# Reshaping a nanobody against an HPt domain-containing protein

The target is an HPt domain-containing protein from a Bacteroidales bacterium.

Target sequence: MIDRTTFTSMYENFDKEVIDEIIEIFIREYPTRIKELEKDIQAHDFDSLAKHAHSIKGVIANFYDEDARQIAFQLEKKGKSLDSSGLDEDLLLLKKACEHLMAELNEIRKNYR

Starting nanobody, numbered sequentially rather than by an antibody scheme: QVQLVESGGGSVQAGGSLRLSCAASGNISSIYAMGWFRQGPGKEREGVASIIISAGLTYYTDSVKGRFTISQDNAKNTIYLQMNSLKPEDTAMYFCAGAEAFVFLVLDGDYWDYWGRGTQVTVSS

The two are predicted to dock like this:
């Protein structure tokens, strides 16, 4: 869930089109990012898992959704430590959190169009 | 693996201008955003300006808006920081940084993956 107070405060002085574009880029690239994580887990490619989880964690941070960011961080940590336990469950949690995040972003972006 | 090399630092009197350059090399296809951070004497490192490479979108911290301009030359894999109307409080070590994600928040260095060694800017009164 987005920290809406922080989000609004941090982006209050940005050009609205820039904020809308950042949101659009995340939504457009999300399916590819999830497919990459799925492939990494299936292939037991822990280096790629850590890198791809680190990347989506960074993108999520722009939106101040700490719950989603923490799930991505968990995947990153497991990739760095070569921990195969619970990866499918973590990915499912990340997908649910990101779907909720995208729904919130679609609501919020109306203020930046 | 990405390497970032800054240049263009130096000494200038207040009101003067400098242009910093940062050349990127290595696996640069992984870089999504680049930016400038600075660290003044006894201060914490702070974000100055950033750019999303693919979109050309820029951000500036409030203290440099209207005075500093970040730009890119993608053919040379280089970003620049044009610094005009320099003030003594702009004195700092300036670092180039790169990130593999859309890190637009210049103030949060934790999300920047690659760092140059820095170039010194000194502004005398």
């Amino acid at each position: 869930m987005i920290d809406r107070t922080t989000f609004t405060s941090m982006y209050e002085n940005f050009d609205k089109e820039v904020i809308d574009e950042i949101i659009e880029i995340f939504i457009r690239e999300y399916p590819t990012r999830i497919k990459e994580l799925e492939k990494d887990i299936q292939a037991h490619d822990f280096d790629s898992l850590a890198k791809h989880a680190h990347s989506i964690k960074g993108v999520i941070a722009n939106f101040y959704d700490e719950d989603a960011r923490q799930i991505a961080f968990q995947l990153e940590k497991k990739g760095k430590s070569l921990d195969s336990s619970g990866l499918d469950e973590d990915l499912l949690l990340l997908k649910k959190a990101c779907e909720h995040l995208m729904a919130e972003l679609n609501e919020i972006r109306k203020n930046y169009r | 693996q990405v390497q970032l090399v800054e240049s263009g630092g130096g000494s200038v009197q207040a009101g003067g201008s400098l242009r910093l350059s940062c050349a990127a090399s290595g696996n640069i296809s992984s870089i999504y955003a680049m930016g400038w951070f600075r660290q003044g004497p006894g201060k914490e490192r702070e974000g100055v300006a950033s750019i999303i490479i693919s979109a050309g979108l820029t951000y500036y911290t409030d203290s440099v808006k209207g005075r500093f301009t970040i730009s890119q030359d993608n053919a040379k894999n280089t970003i620049y920081l044009q610094m005009n109307s320099l003030k003594p409080e702009d004195t700092a070590m300036y670092f180039c940084a790169g990130a593999e994600a859309f890190v637009f928040l210049v103030l949060d260095g934790d999300y920047w993956d690659y760092w140059g060694r820095g170039t010194q800017v000194t502004v005398s009164s």

Every structure and outcome here is a computed prediction, with no experimental measurement behind it.

## 1. L105R

Leu105, in the binder's CDR3 loop, rests against target Tyr11 and is replaced with arginine. The prediction places L105R below the parent sequence, meaning the best design so far.

No reliable bound arrangement emerges, so there are no new contacts to inspect. A long, charged side chain is probably a poor substitute for a hydrophobic one beside this aromatic ring.

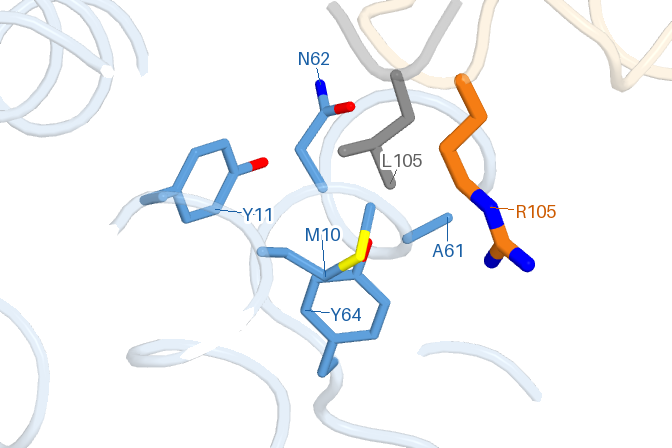
L105R, with the old side chain in gray, the new one in orange and target Met10, Tyr11, Asn62 and Tyr64 in blue. These views use one predicted model apiece and draw its polar contacts as dashes; the description keeps to bonds found in a majority of the models.

## 2. A101L

Ala101 in CDR3, which lies against target Ser55 and Gly58, becomes leucine. The sequence containing A101L is predicted to bind more loosely.

The model cannot place this variant with confidence. Small residues such as serine and glycine let a loop approach a helix closely, and leucine may need more room than that allows.

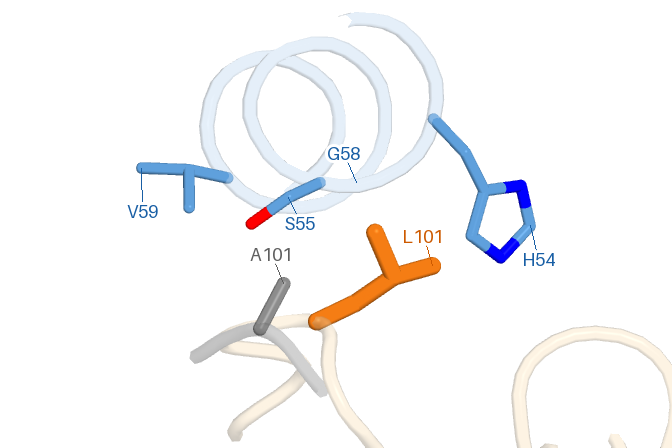
A101L beside target His54, Ser55, Gly58 and Val59.

## 3. D113A

Asp113 in CDR3 forms a hydrogen bond with target His54. With D113A, modelled binding drops.

The binder's position becomes uncertain. An alanine side chain cannot form hydrogen bonds, which suggests that the link to His54 helps hold the loop in place.

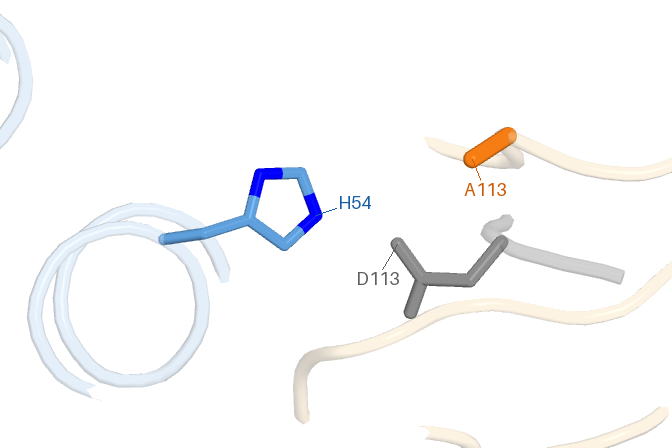
D113A beside target His54.

## 4. L105V

Binder Leu105, the neighbor of target Tyr11, now becomes valine. When L105V is applied, binding is expected to strengthen, and this variant becomes the parent sequence.

Val105 touches target Met10 as well as Tyr11, and its backbone forms a hydrogen bond with target Asn62. Binder Tyr59 also reaches Met10. The shorter side chain probably lets the loop settle closer while keeping the contact hydrophobic.

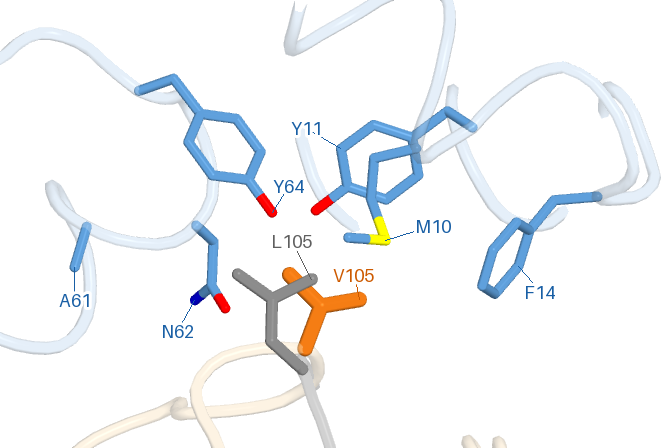
L105V among target Met10, Tyr11, Phe14, Asn62 and Tyr64.

## 5. F102P

In the new parent, CDR3 residue Phe102 leans on target Ile22 and Ile25, with a backbone hydrogen bond to Asn62. The F102P replacement greatly enhances predicted affinity and is carried forward.

Pro102 sits against target Ile25 and Val59 and keeps the bond to Asn62. Binder Glu100 gains a backbone hydrogen bond to target Ser55, while binder Tyr32 loses its bond to target Glu29. Proline restricts the backbone, so it may hold the loop in a shape that suits these helices.

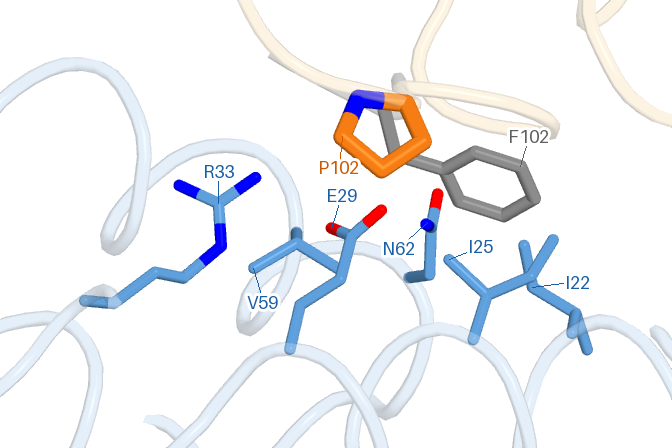
F102P with target Ile22, Ile25, Glu29, Val59 and Asn62.

## 6. V103L

Val103 in CDR3 lies over target Gly58 and is lengthened to leucine. The model ranks V103L above the parent sequence, so it joins L105V and F102P.

Leu103 still touches Gly58, and the gains appear elsewhere: binder Val105 now presses against target Asn62, and binder Tyr111 adds a backbone hydrogen bond to target His54. Leucine may better fill the space above the glycine, adjusting how the whole loop sits.

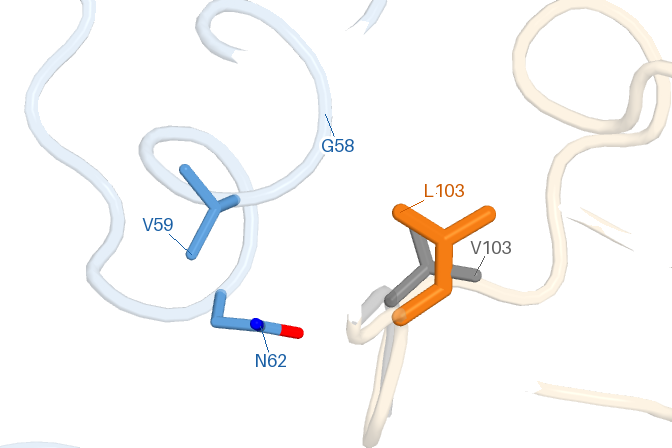
V103L beside target Gly58, Val59 and Asn62.

## 7. P102D

Binder Pro102, which contacts target Ile25 and Val59 and bonds to Asn62 through its backbone, becomes aspartate. The sequence containing P102D is predicted to bind about as tightly as the parent, which keeps its proline.

Asp102 retains Ile25 and the backbone bond, but loses Val59 and brings a negative charge close to target Glu29. These contacts do not explain the even result, though it shows that the model can do without proline's ring here.

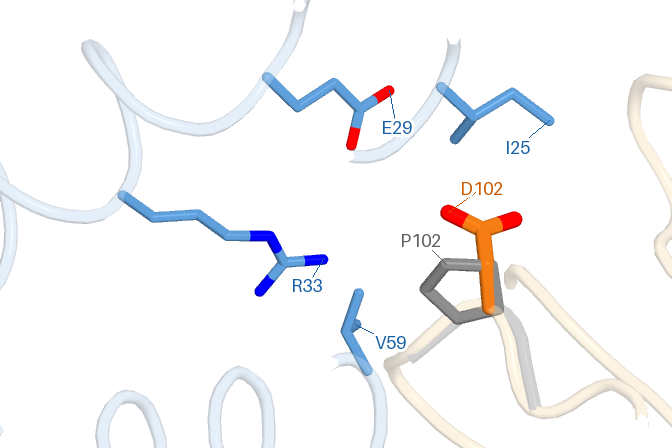
P102D with target Ile25, Glu29, Arg33 and Val59.

## 8. V105P

Binder Val105 now nestles among target Met10, Tyr11, Asn62 and Tyr64, with its backbone bonded to Asn62. With V105P, computed binding falls sharply.

Pro105 touches only Met10, and binder Glu100 loses a salt bridge with target Lys51. Proline has no backbone NH to donate and allows few backbone shapes. Either property could account for the missing bond to Asn62.

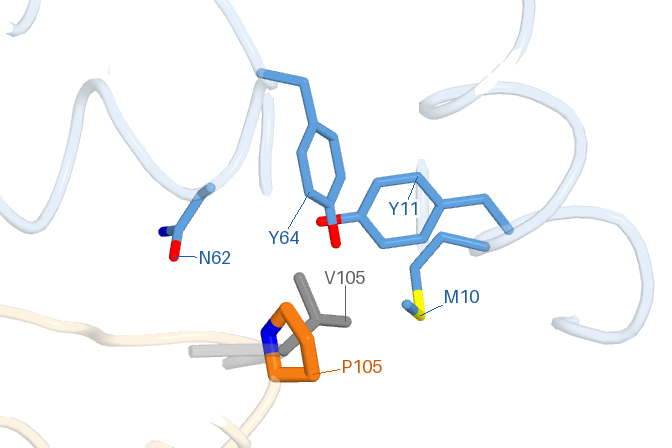
V105P among target Met10, Tyr11, Asn62 and Tyr64.

## 9. A55R

Ala55, in the binder's CDR2 loop, touches target Glu21. When A55R is applied, binding is expected to stay about the same, and the parent sequence is retained.

Arg55 forms a salt bridge with Glu21 but also approaches the positively charged target Arg28. Binder Leu57 gains contact with target Ile22, while binder Glu100 loses its backbone bond to target Ser55. The gains and costs plausibly cancel.

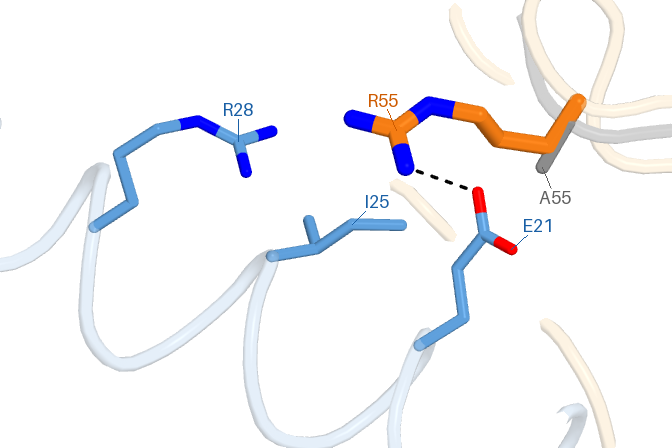
A55R beside target Glu21, Ile25 and Arg28.

## 10. Y59R

Tyr59 in CDR2 lies against target Met10 and Phe14. The Y59R replacement reduces predicted affinity.

Arg59 keeps Phe14 but loses Met10, and a new contact between binder Leu57 and target Ile22 does not make up the difference. An aromatic ring probably covers this nonpolar patch better than a flexible, charged chain.

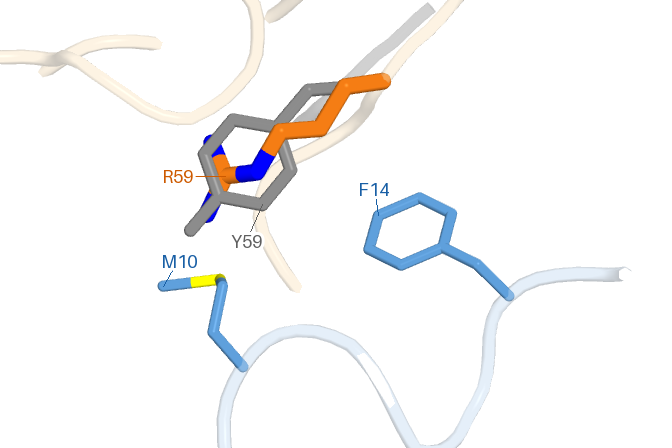
Y59R beside target Met10 and Phe14.

## 11. Y59Q

The same binder tyrosine, with its contacts to target Met10 and Phe14, becomes glutamine. The prediction puts Y59Q far below the parent sequence.

Gln59 also keeps only Phe14. Binder Leu57 again reaches target Ile22, but binder Ala55 loses touch with target Glu21. Since glutamine is neutral, the problem it shares with arginine is more likely the missing ring than charge.

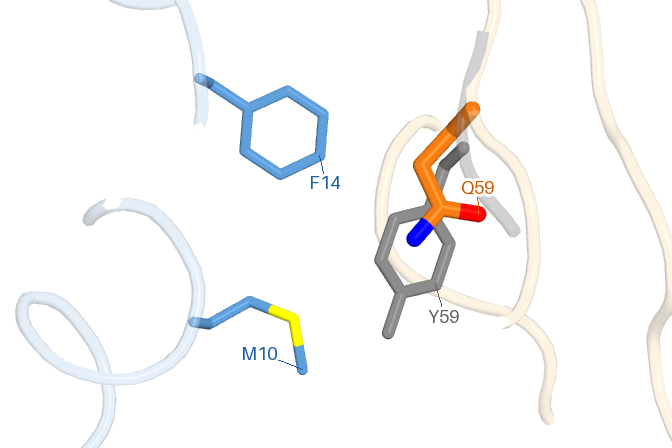
Y59Q beside target Met10 and Phe14.

## 12. V105L

This variant restores the original leucine in place of binder Val105, which contacts target Met10, Tyr11, Asn62 and Tyr64. The sequence containing V105L is predicted to bind much more loosely.

Leu105 touches target Met10, Tyr11 and Phe14, but gives up Tyr64 and Asn62, including the backbone hydrogen bond. Binder Tyr59 loses Met10 too. This mirrors variant 4 and supports the idea that leucine's extra length holds the backbone away from Asn62.

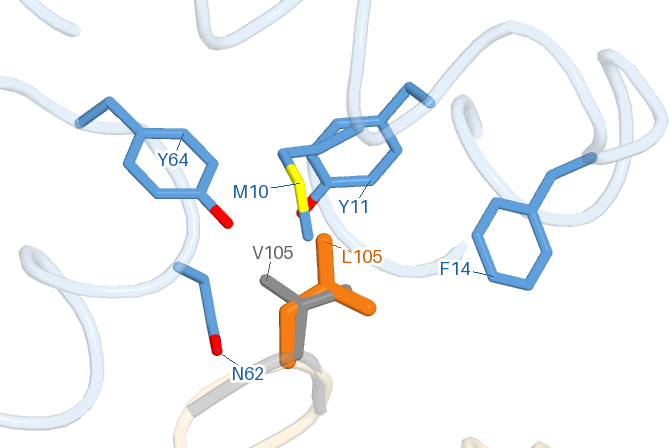
V105L among target Met10, Tyr11, Phe14, Asn62 and Tyr64.

## 13. V106W

Val106 in CDR3 rests on target Ala61 and Asn62 and is replaced with tryptophan. With V106W, binding drops steeply in the model.

Trp106 finds no stable contact with the target. Binder Tyr59 also loses target Met10, and the salt bridge from binder Glu100 to target Lys51 disappears. The large ring system probably cannot fit where valine does and disturbs the surrounding interface.

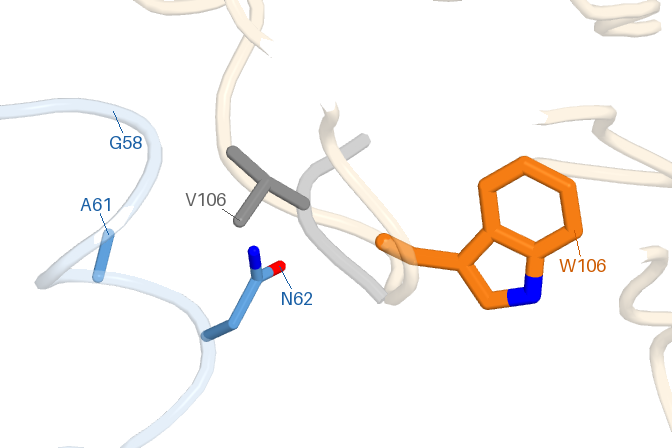
V106W beside target Gly58, Ala61 and Asn62.

## 14. P102K

Binder Pro102, seated against target Ile25 and Val59, now becomes lysine. When P102K is applied, binding is expected to weaken greatly.

The model gives no dependable complex, so any explanation is tentative. Lysine might seem a natural partner for target Glu29, but target Arg33 is also nearby and could repel it. With proline and aspartate both faring better than phenylalanine or lysine, compactness may matter most here.

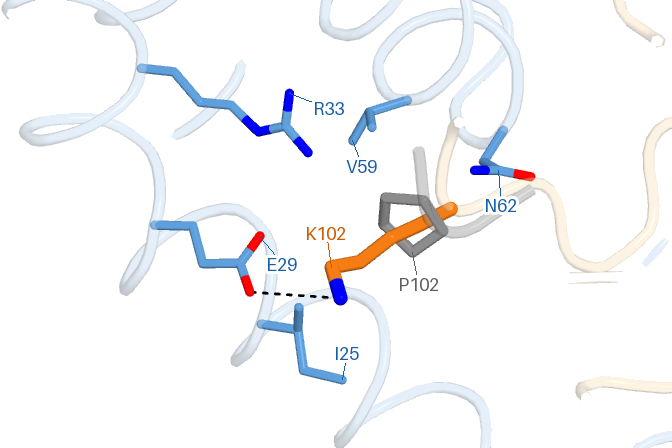
P102K with target Ile25, Glu29, Arg33 and Val59.

## 15. F104T

Phe104 in CDR3 sits among target Tyr11, Phe14, Val18 and Ile22, and its backbone bonds to Asn62. The F104T replacement strongly reduces predicted affinity.

Thr104 keeps Ile22 and the backbone bond and adds hydrogen bonds to Tyr11 and Asn62, but no longer reaches Phe14 or Val18. Although binder Leu57 gains target Ile22, binder Ala55 and Pro102 lose target Glu21 and Ile25 respectively, and binder Val105 loses its backbone bond to Asn62. New hydrogen bonds apparently cannot repay the loss of a large ring from a hydrophobic pocket.

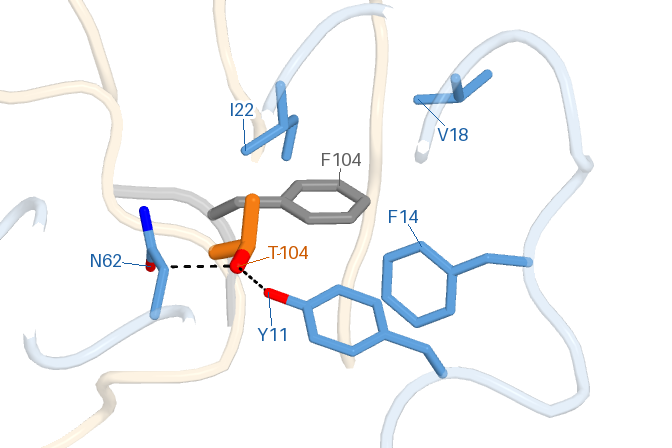
F104T among target Tyr11, Phe14, Val18, Ile22 and Asn62.

## 16. L103F

Binder Leu103, which covers target Gly58, becomes phenylalanine. The model ranks L103F far below the parent sequence.

How this variant would sit on the target is unresolved. Leucine improves on valine here, so there seems to be room for a little more bulk, but perhaps not for a broad, rigid ring.

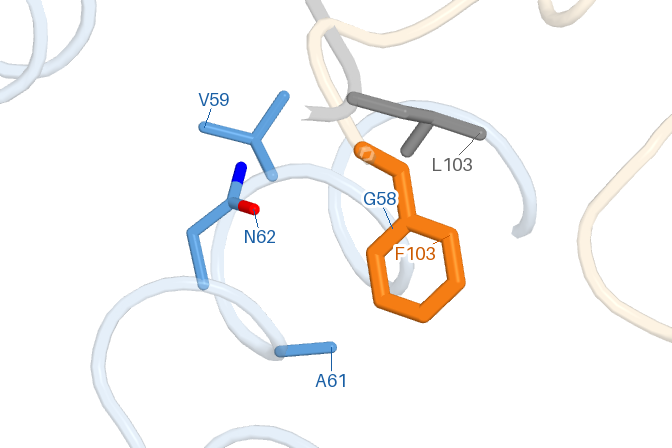
L103F beside target Gly58, Val59, Ala61 and Asn62.

## 17. L57N

Leu57 in CDR2 lies against target Val18 and Glu21 and is replaced with asparagine. The sequence containing L57N is predicted to bind less tightly.

Asn57 only grazes target Val18, Glu21 and Ile22. Asparagine is branched like leucine but smaller and polar, so it probably offers this helix too little hydrophobic surface.

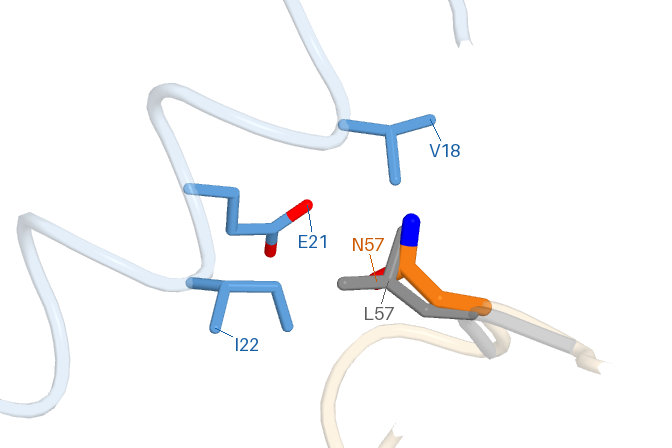
L57N beside target Val18, Glu21 and Ile22.

## What this target wants from a binder

The best design is variant 6, which carries F102P, V103L and L105V. It has a confidently modelled interface and is predicted to bind far better than the starting nanobody.

Final sequence: QVQLVESGGGSVQAGGSLRLSCAASGNISSIYAMGWFRQGPGKEREGVASIIISAGLTYYTDSVKGRFTISQDNAKNTIYLQMNSLKPEDTAMYFCAGAEAPLFVVLDGDYWDYWGRGTQVTVSS

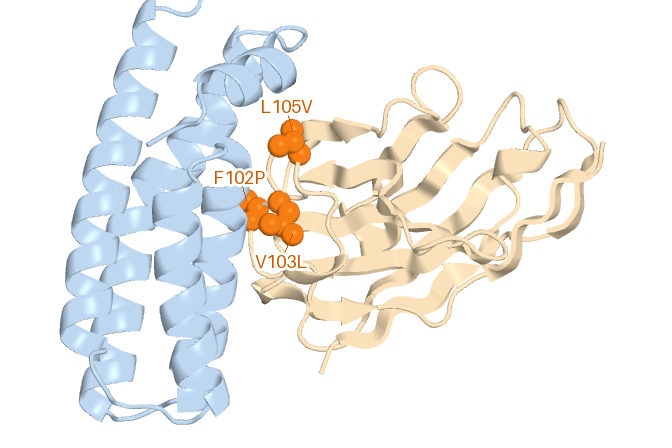
The final complex, with the target in pale blue, the binder in pale orange and the side chains that differ from the start as orange spheres.

The predictions favor a closely fitted, hydrophobic CDR3 whose backbone bonds to target Asn62 at binder positions 102, 104 and 105. Within that loop they prefer a small residue at 101, a compact one at 102 (proline, with aspartate about equal), leucine at 103, an aromatic ring at 104 and valine at 105 and 106.

Around this core, they favor binder Tyr59 against target Met10 and Phe14, a nonpolar binder Leu57 against target Val18, and binder Asp113 as a hydrogen bond partner for target His54. Binder Tyr32, Glu100 and Tyr111 also make polar contacts in the final model, with target Glu29, Lys51 and Arg69 respectively, though no variant tests them directly.

The replacements that the predictions discourage add bulk at binder positions 101 or 106, put phenylalanine at 103 or lysine at 102, or exchange Val105 for leucine or proline. Arginine at 105 and more polar side chains at 57, 59 and 104 also fare poorly. On this surface, a hydrophobic side chain of well-matched size does more for predicted binding than an added salt bridge or side-chain hydrogen bond.